# Nanobody recognition of an intraflagellar transport protein 22 homolog

The target is the intraflagellar transport protein 22 homolog from Aculeata, shown here as a sequence that may be one domain of it.

Target sequence: MQALKLVVIGPLESGKTTVSNFLADASEIPYNYHPTYGVRILEAEAQGIIVNNKTISKDIEIWDCSGDYKFKTCWPAIRKDLHGVMLIYNAKKQNCLKEMQEFYDYFVTQTKLGPDMCVIFCYDPDRILSELPKSISSTFPKVSHVRCDIEESANKLQADFRLFLSSLMTKMQDYLDQEENTILTDNILFAK

Starting design, a nanobody numbered sequentially from its first residue: QVQLQESGGGLVMTGGSLRLSCAVSGRTSSIIFMAWFRQAPGKEREFVSGMILIDGTTYSADSVKDRFTISRDKTKNTVYLQMNSLKPEDTAVYYCAARIGIYTEENSGPDYFDYWGQGTQVTVSS

Folding the sequences together gives this model.
């Protein structure tokens, strides 16, 4: 099966590169950087993915994308065939909500992805928040919203990421099984 | 579509036990997390216990974590809540809920859940 394509997007200076490096297990030189498109592609193998009670490994591509809107003309290519979205914002920024809605609309709402194929990371390296902002949670109630604190909660962040990948893989496997059953049913009807 | 139906509620004495059941039907393979909530008269719905179906990890509210156990039967598409050492403050309508996205403890409020049952009454008499 092909690698999972994960798009990382969010406002400028939201911590996207730091989070992407961490989730790719510090492969700090992997990289297919495409300056014309403003994207860095990290290739990694994710461990501990659970599908149908089986633990597997999966090749992933993390597309660490610039939030600078001068690259919006490249967004159609960036979102093509994506499997999941990681939407990142910085805990210190106010007024990120409109940008977050624009990214969500383009990469999730306008695609075949559901809100369950998106996760929102609150990048809070200085631990300034006692709780996640309710304005974000209220705007995206069906989207998982997690704190990203690499220094103090690294194991929890990795566990949340593995659950996200497991969810994506389970949903992809379920879609493939249903499509296969439809083909078999059609073949039975046509065998007459 | 997913449909949830609770059963097993009723009247029980303080110190007693009950087991609630939540039968899940429809497109059940898309569900990632199952939970129980409860709502006492005049209060808001509160999280009781939940389970990540992918790996079996469970979560429980502090007020019940030593007394209530969530479990599942994959062959029957059924989730259970075993309630032991029941107290009068456990009296409430208990709801089964399902989420198709990932779950974390920070996303435990009712707005994060996609499907709900109709509820089953549990009454603990003194």
């Amino acid at each position: 099966m092909q690698a999972l394509k994960l798009v990382v997007i969010g406002p400028l200076e939201s911590g996207k590169t730091t989070v992407s490096n961490f989730l790719a297990d510090a492969s700090e030189i992997p990289y297919n950087y495409h300056p014309t498109y403003g994207v860095r592609i990290l290739e990694a193998e994710a461990q501990g993915i659970i599908v149908n009670n089986k633990t597997i490994s999966k090749d992933i591509e993390i597309w660490d994308c610039s939030g600078d809107y001068k690259f919006k003309t490249c967004w159609p290519a960036i979102r093509k065939d994506l499997h999941g979205v990681m939407l990142i914002y910085n805990a210190k920024k106010q007024n990120c909500l409109k940008e977050m809605q624009e990214f969500y609309d383009y990469f999730v709402t306008q695609t075949k992805l559901g809100p369950d194929m998106c996760v929102i990371f609150c990048y809070d390296p200085d631990r300034i928040l006692s709780e996640l902002p309710k304005s974000i949670s209220s705007t995206f109630p069906k989207v998982s919203h997690v704190r990203c604190d690499i220094e103090e909660s690294a194991n929890k962040l990795q566990a949340d990421f593995r659950l996200f990948l497991s969810s994506l893989m389970t949903k992809m496997q379920d879609y493939l099984d249903q499509e296969e059953n439809t083909i078999l049913t059609d073949n039975i009807l046509f065998a007459k | 579509q997913v449909q949830l139906q609770e059963s097993g509620g009723g009247l029980v004495m303080t110190g007693g036990s009950l087991r609630l059941s939540c039968a899940v039907s429809g497109r059940t393979s898309s569900i990632i997390f199952m939970a129980w909530f409860r709502q006492a008269p005049g209060k808001e719905r509160e999280f009781v216990s939940g389970m990540i179906l992918i790996d079996g990890t469970t979560y429980s509210a502090d007020s019940v974590k030593d007394r209530f156990t969530i479990s599942r039967d994959k062959t029957k598409n059924t989730v259970y809540l075993q309630m032991n050492s029941l107290k009068p403050e456990d009296t409430a309508v208990y709801y089964c809920a399902a989420r198709i996205g990932i779950y974390t403890e920070e996303n435990s409020g009712p707005d994060y859940f996609d499907y709900w049952g109709q509820g089953t009454q549990v009454t603990v008499s003194s």

All structures and binding effects described here are computed predictions; none has been measured.

Design 1. The mutation I54->V in CDR2 is predicted to diminish binding, so the starting design remains the best so far. The binder's I54 lies against I50, on a target strand, and S166, on a target helix. The model gives no reliable placement for V54. Valine is also hydrophobic but smaller, so a likely reason is that it fills this contact less fully.

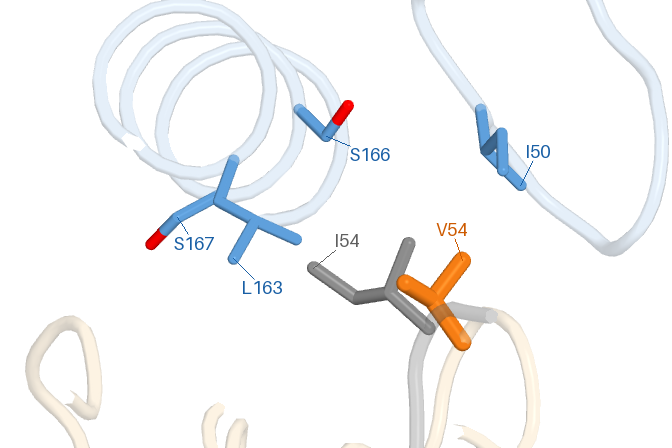
Close-up of I54->V near target residues I50, L163, S166 and S167, with the old side chain gray, the new one orange and the target blue. Dashes in these pictures mark polar contacts in a single prediction; the text follows the consensus of the predictions, so the two can differ.

Design 2. The mutation I52->Y, also in CDR2, is expected to hurt binding, and the starting design is kept. I52 makes a hydrophobic contact with the target's L163, a helix residue. Where Y52 would settle is not predicted with confidence. Tyrosine is larger and carries a polar hydroxyl, so it may suit the small greasy contact with L163 less well than isoleucine does.

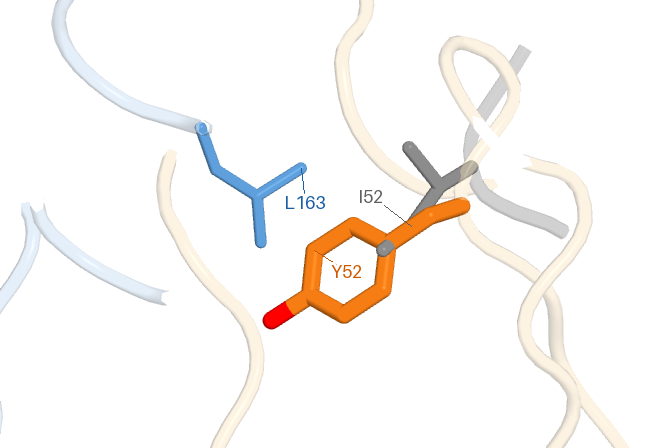
Close-up of I52->Y beside target residue L163.

Design 3. Three CDR3 mutations come together: I100->L, I102->N and D111->G. The design ranks worse, and none is carried forward. In the best design so far, I100 touches the target's D116 and its backbone hydrogen-bonds to K171. I102 lies against S144, L163 and F164, with a backbone hydrogen bond to S144, while D111 only grazes P141. The new contacts are not reliably modelled. Placing polar asparagine among hydrophobic neighbors is a plausible cost, but the three effects cannot be separated.

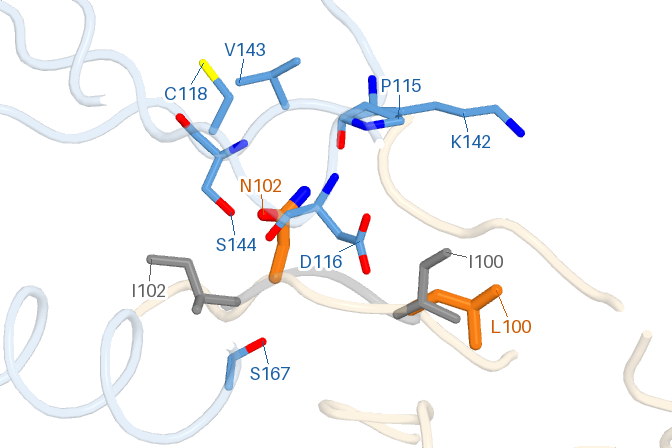
Close-up of I100->L and I102->N, with target residues including D116, K142, S144 and S167.

Design 4. The mutations are I54->S in CDR2 with N107->Y and D111->L in CDR3. Predicted affinity falls, and the starting design stays in place. I54 supplies the hydrophobic contact with I50 and S166, and the side chain of N107 hydrogen-bonds to the backbone of the target's H145. D111 has only slight contact with P141. No dependable arrangement is predicted for the replacements. Serine offers little hydrophobic surface at position 54, which may contribute, though the loss belongs to the set as a whole.

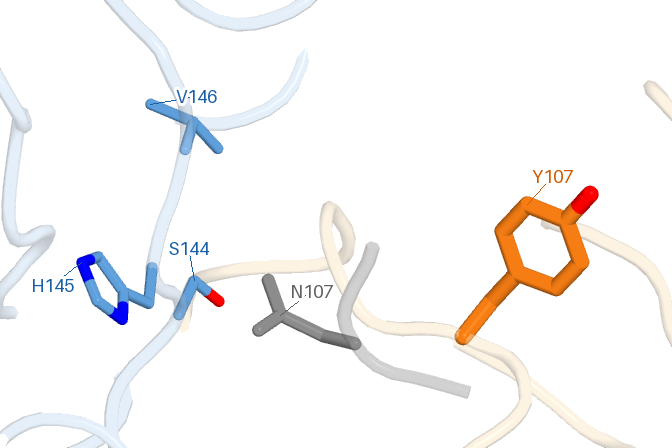
Close-up of N107->Y near target residues S144, H145 and V146.

Design 5. The mutations are S30->A in CDR1 with Y103->W and D114->N in CDR3. Together they are predicted to boost binding, and this becomes the best design so far. D114 forms a salt bridge with the target's K142; N114 instead uses its side chain to hydrogen-bond to the backbone of P141. Residue 30 stays at the edge of the contact, near K171 and now D116, and residue 103 has no steady target contact before or after. The whole pose also shifts, so the gain cannot be assigned to one mutation. It does suggest that the salt bridge from D114 is dispensable in this combination.

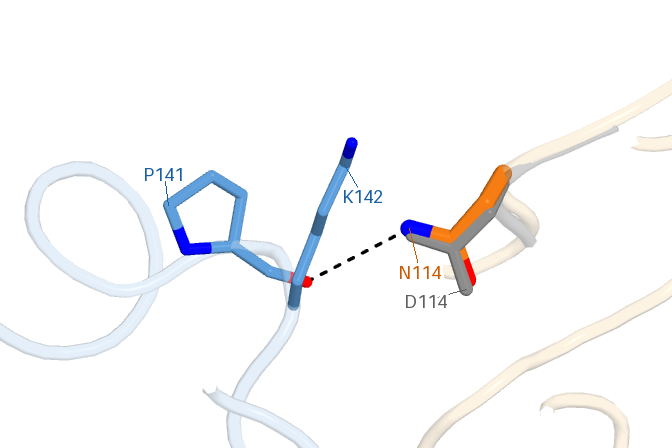
Close-up of D114->N near target residues P141 and K142.

Design 6. The mutations are R27->K and A30->R in CDR1 and E106->R in CDR3. The design ranks far worse and is set aside. In the best design so far, the negative E106 forms salt bridges with two positive target residues, R127 and R147. A30 sits lightly beside D116 and K171, and R27 has no steady contact. The new pose is uncertain, but R106 would bring positive charge to a positive patch, a probable contributor to the large predicted loss.

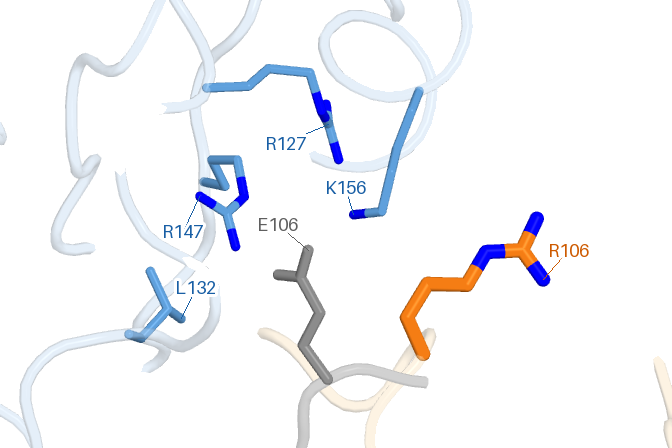
Close-up of E106->R near target residues R127, L132, R147 and K156.

Design 7. The single mutation W103->F in CDR3 is predicted to diminish binding, and W103 is retained. This residue has no steady contact with the target, and the model does not settle on a position for F103. The contacts therefore do not explain the result. An indirect effect within the binder is possible, but nothing here demonstrates one.

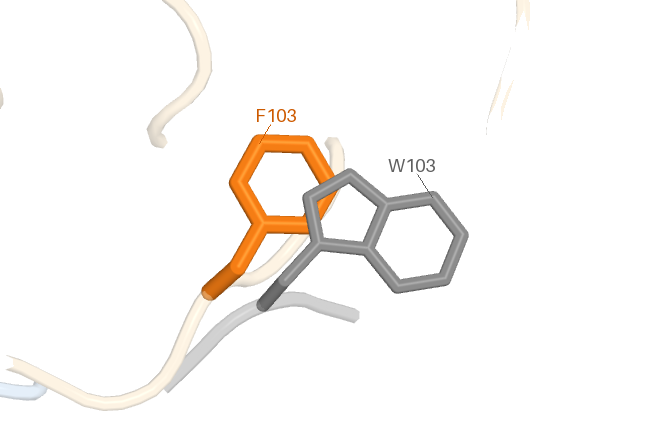
Close-up of W103->F, with no target residue near enough to be drawn.

Design 8. The mutation I100->W in CDR3 leaves predicted affinity about the same, and the best design so far is unchanged. I100 lies against the target's K142, whereas W100 rests against D116 and K171. The larger aromatic side chain is accommodated, but it exchanges one set of neighbors for another without a clear predicted benefit.

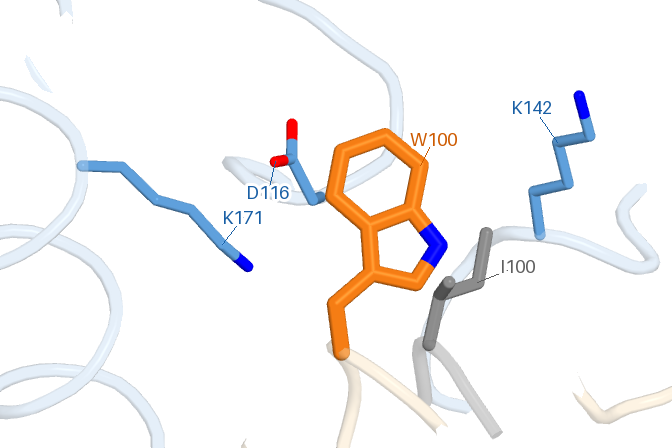
Close-up of I100->W near target residues D116, K142 and K171.

Design 9. The mutation G101->Y in CDR3 is expected to hurt binding badly, so G101 stays. The glycine comes only lightly near the target's S144, between two residues, I100 and I102, that make fuller contacts. No trustworthy position emerges for Y101. Glycine has no side chain beyond a hydrogen, so the likeliest problem is the bulk that tyrosine adds in a confined place.

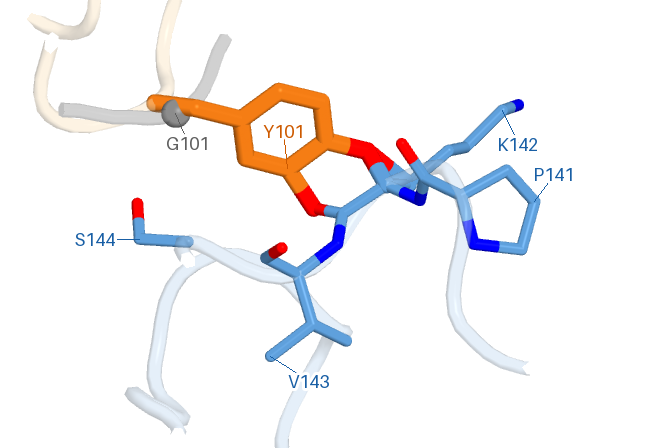
Close-up of G101->Y near target residues P141, K142, V143 and S144.

Design 10. The mutation I32->T in CDR1 ranks far worse, and I32 is kept. Its contact looks modest, a light touch on the target's S144 and S167, yet the predicted penalty is large. The contacts of T32 are not confidently resolved. Threonine is smaller and more polar than isoleucine, so lost hydrophobic surface may be part of the cause.

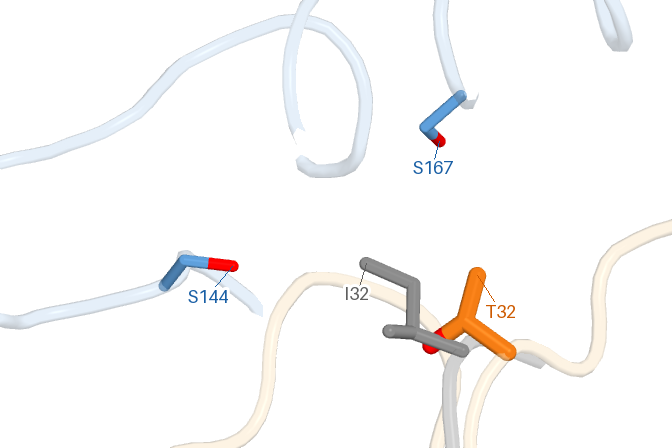
Close-up of I32->T near target residues S144 and S167.

Design 11. The mutations are I32->Q in CDR1 with I102->Y and T104->F in CDR3. Predicted affinity falls sharply, and the best design so far stands. I32 touches S144 and S167, and T104 lightly meets V146 and K156. I102 is more deeply engaged, contacting S144, V146, D160 and L163 while its backbone hydrogen-bonds to S144. The replacements have no reliable modelled contacts. Polar glutamine and two bulkier aromatics may all be poorly suited here, but their shares of the loss are unknown.

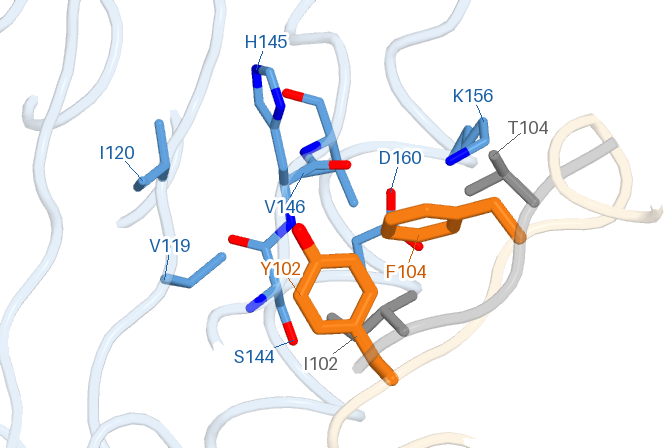
Close-up of I102->Y and T104->F, with target residues including S144, V146, K156 and D160.

Design 12. The mutations are I32->Q in CDR1, I54->L in CDR2 and I102->V in CDR3. The combination is predicted to diminish binding greatly, and it is not adopted. I54 lies against I50, S166 and S167, while I32 and I102 have the contacts described for the previous design. Again the new arrangement is uncertain. Glutamine's polarity at position 32 is a reasonable suspect; the milder leucine and valine changes cannot be judged separately.

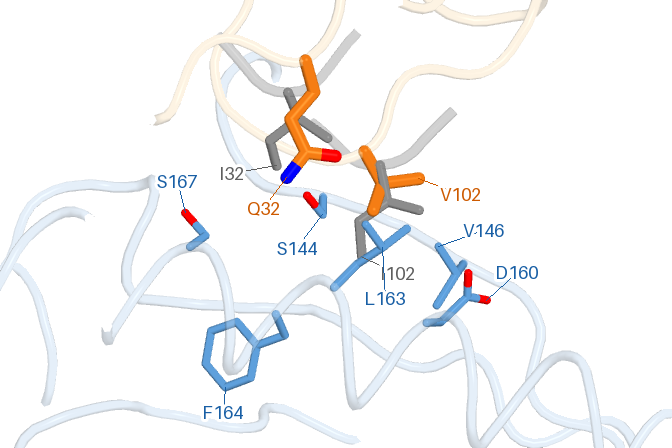
Close-up of I32->Q and I102->V, with target residues including S144, D160, L163 and S167.

Design 13. The mutation I100->L in CDR3 is predicted to boost binding and becomes part of the best design so far. I100 lies against K142; L100 instead contacts D116, and its backbone hydrogen-bonds to K171. Elsewhere, A30 now rests against K171 and the backbone of D111 hydrogen-bonds to K142, while N107 loses its bond to the backbone of H145. Leucine and isoleucine are equally hydrophobic in kind, so the difference probably lies in shape and the resulting arrangement.

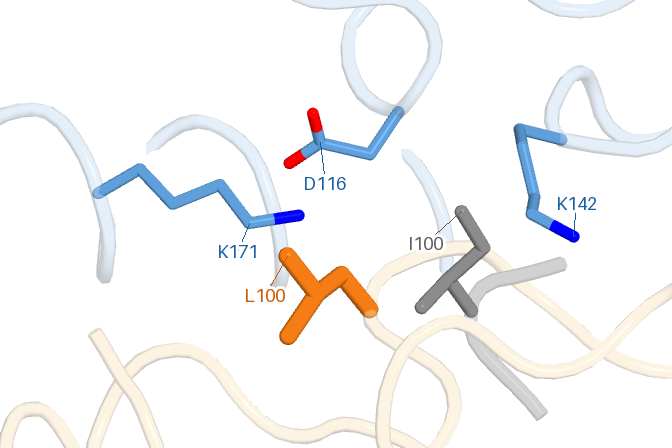
Close-up of I100->L near target residues D116, K142 and K171.

Design 14. The mutation I102->T in CDR3 is expected to hurt binding severely, so I102 remains. It lies against S144, D160, L163 and F164, and its backbone hydrogen-bonds to S144. T102 has no confidently predicted contacts. Threonine's smaller, partly polar side chain probably satisfies the hydrophobic L163 and F164 less well.

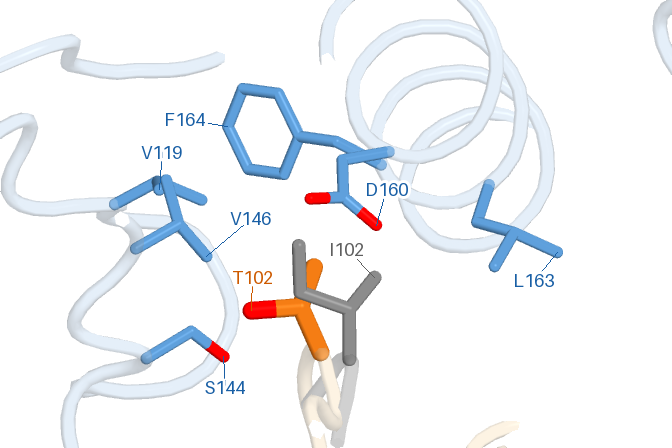
Close-up of I102->T, with target residues including S144, D160, L163 and F164.

Design 15. Three CDR3 mutations are combined: L100->D, I102->V and N114->S. The design ranks far worse and is discarded. D100 keeps the contacts of L100 with D116 and K171, but places negative charge close to negative D116. V102 still meets L163 and F164, yet loses its contacts with S144 and D160 and the backbone hydrogen bond to S144. S114, like N114, only skims K142. New hydrogen bonds from N107 to the backbone of H145 and from Y112 to S137 do not rescue the prediction. Charge repulsion at position 100 is a likely contributor, not a proven sole cause.

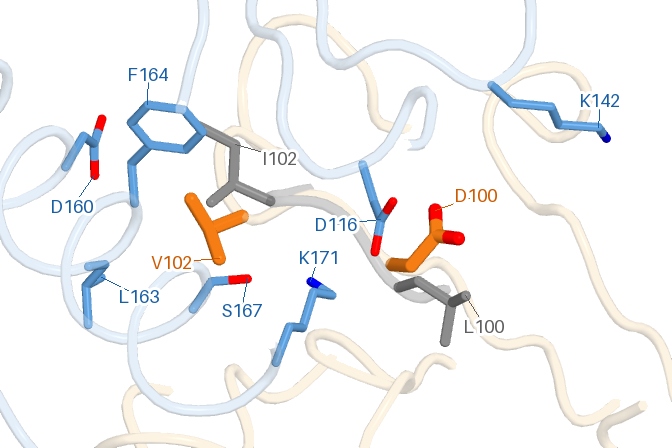
Close-up of L100->D and I102->V, with target residues including D116, S144's neighbor K142, L163 and K171.

Design 16. The mutation A30->T in CDR1 is predicted to boost binding and is carried forward. Both A30 and T30 rest against the target's K171, on a helix. With threonine, R27 also gains contact with Q178, and N107 regains its hydrogen bond to the backbone of H145. Threonine's slightly larger side chain may support the contact around K171 better, although the wider changes could matter as much.

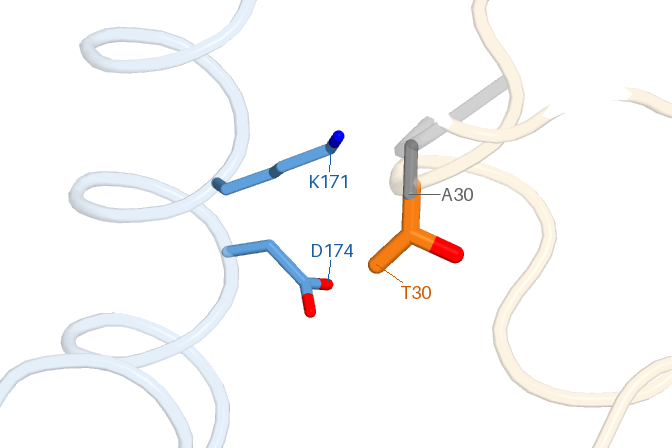
Close-up of A30->T near target residues K171 and D174.

Design 17. The mutation R99->K in CDR3 makes little difference to predicted affinity, and R99 is retained. Both side chains are positively charged, and both hydrogen-bond to the target's S144. T104 gains contact with V146, while I102 loses contact with S144 and Y112 with P141. Preservation of the central hydrogen bond plausibly explains the near-neutral result.

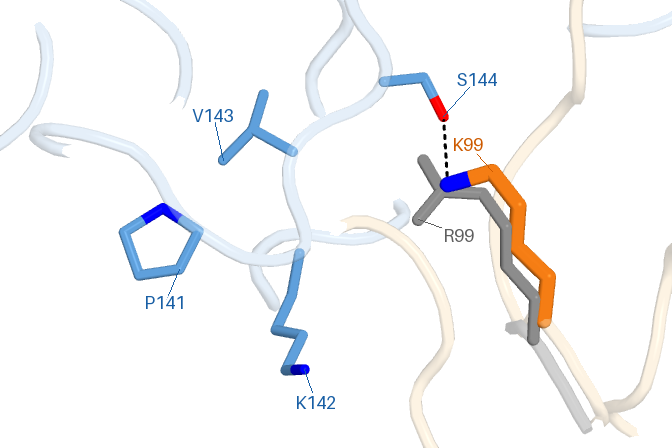
Close-up of R99->K near target residues P141, K142, V143 and S144.

Design 18. The mutations are T30->S in CDR1 with L100->I and W103->Y in CDR3. Predicted affinity falls far below that of the best design so far, which is kept. S30 leaves K171 and only brushes D116. I100 loses the contact with D116 and the backbone hydrogen bond to K171, keeping a faint touch on K142. R27 loses its salt bridge with D174 and its contact with Q178, and R99 its hydrogen bond to S144; a new contact between K74 and N53 does not compensate. Residue 103 again has no steady target contact. The loss fits this broad loosening, but no single mutation can be blamed.

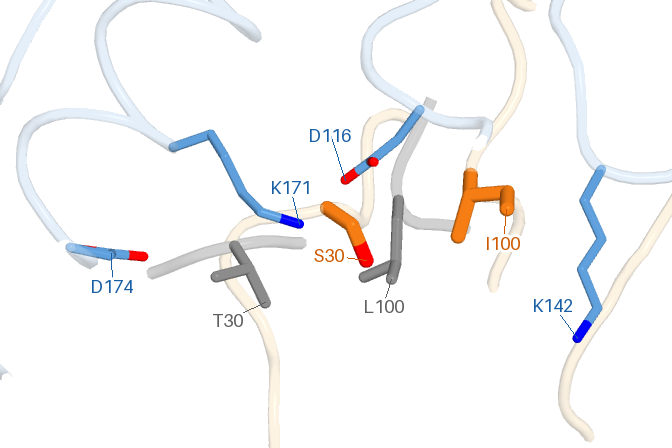
Close-up of T30->S and L100->I near target residues D116, K142, K171 and D174.

The overall best is the design reached with A30->T. It differs from the start by S30->T, I100->L, Y103->W and D114->N, and is predicted to bind far better.

Final design: QVQLQESGGGLVMTGGSLRLSCAVSGRTSTIIFMAWFRQAPGKEREFVSGMILIDGTTYSADSVKDRFTISRDKTKNTVYLQMNSLKPEDTAVYYCAARLGIWTEENSGPDYFNYWGQGTQVTVSS

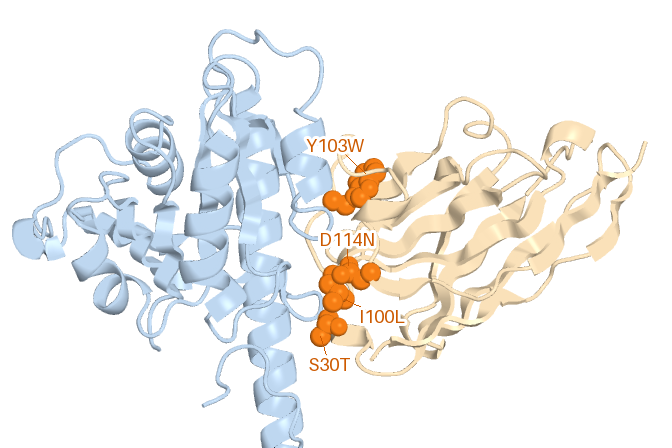
The whole final complex, with the target pale blue, the binder pale orange and the side chains that differ from the start shown as orange spheres.

What this target wants from a binder, according to the predictions, is a hydrophobic core framed by well-placed polar and charged contacts. I102 is central, reaching V119, D160, L163 and F164 and bonding to S144 through its backbone. Threonine alone is strongly disfavored there, and every combination that replaces I102 also ranks worse. I32, I52 and I54 extend this surface. The predictions favor keeping isoleucine at each, with the clearest evidence against I32->T, I52->Y and I54->V.

At position 100, leucine is favored over isoleucine beside D116 and K171. Tryptophan is tolerated in place of isoleucine, while aspartate is a poor prospect next to D116. Glycine is favored at 101, where tyrosine is costly. At position 30, threonine beats alanine beside K171. W103 is preferred over phenylalanine for reasons the contacts do not show.

Charge should complement the target: E106 faces R147, and R27 pairs with D174. Reversing E106 appears unwise, though it was tried only in company. A positive residue suits position 99, where arginine and lysine both reach S144. N107 can add a hydrogen bond to the backbone of H145. Asparagine at 114 belongs to a favorable combination, but its own value remains unsettled. Above all, the predictions advise against polar replacements in the isoleucine surface, added bulk at G101 and like charges brought together.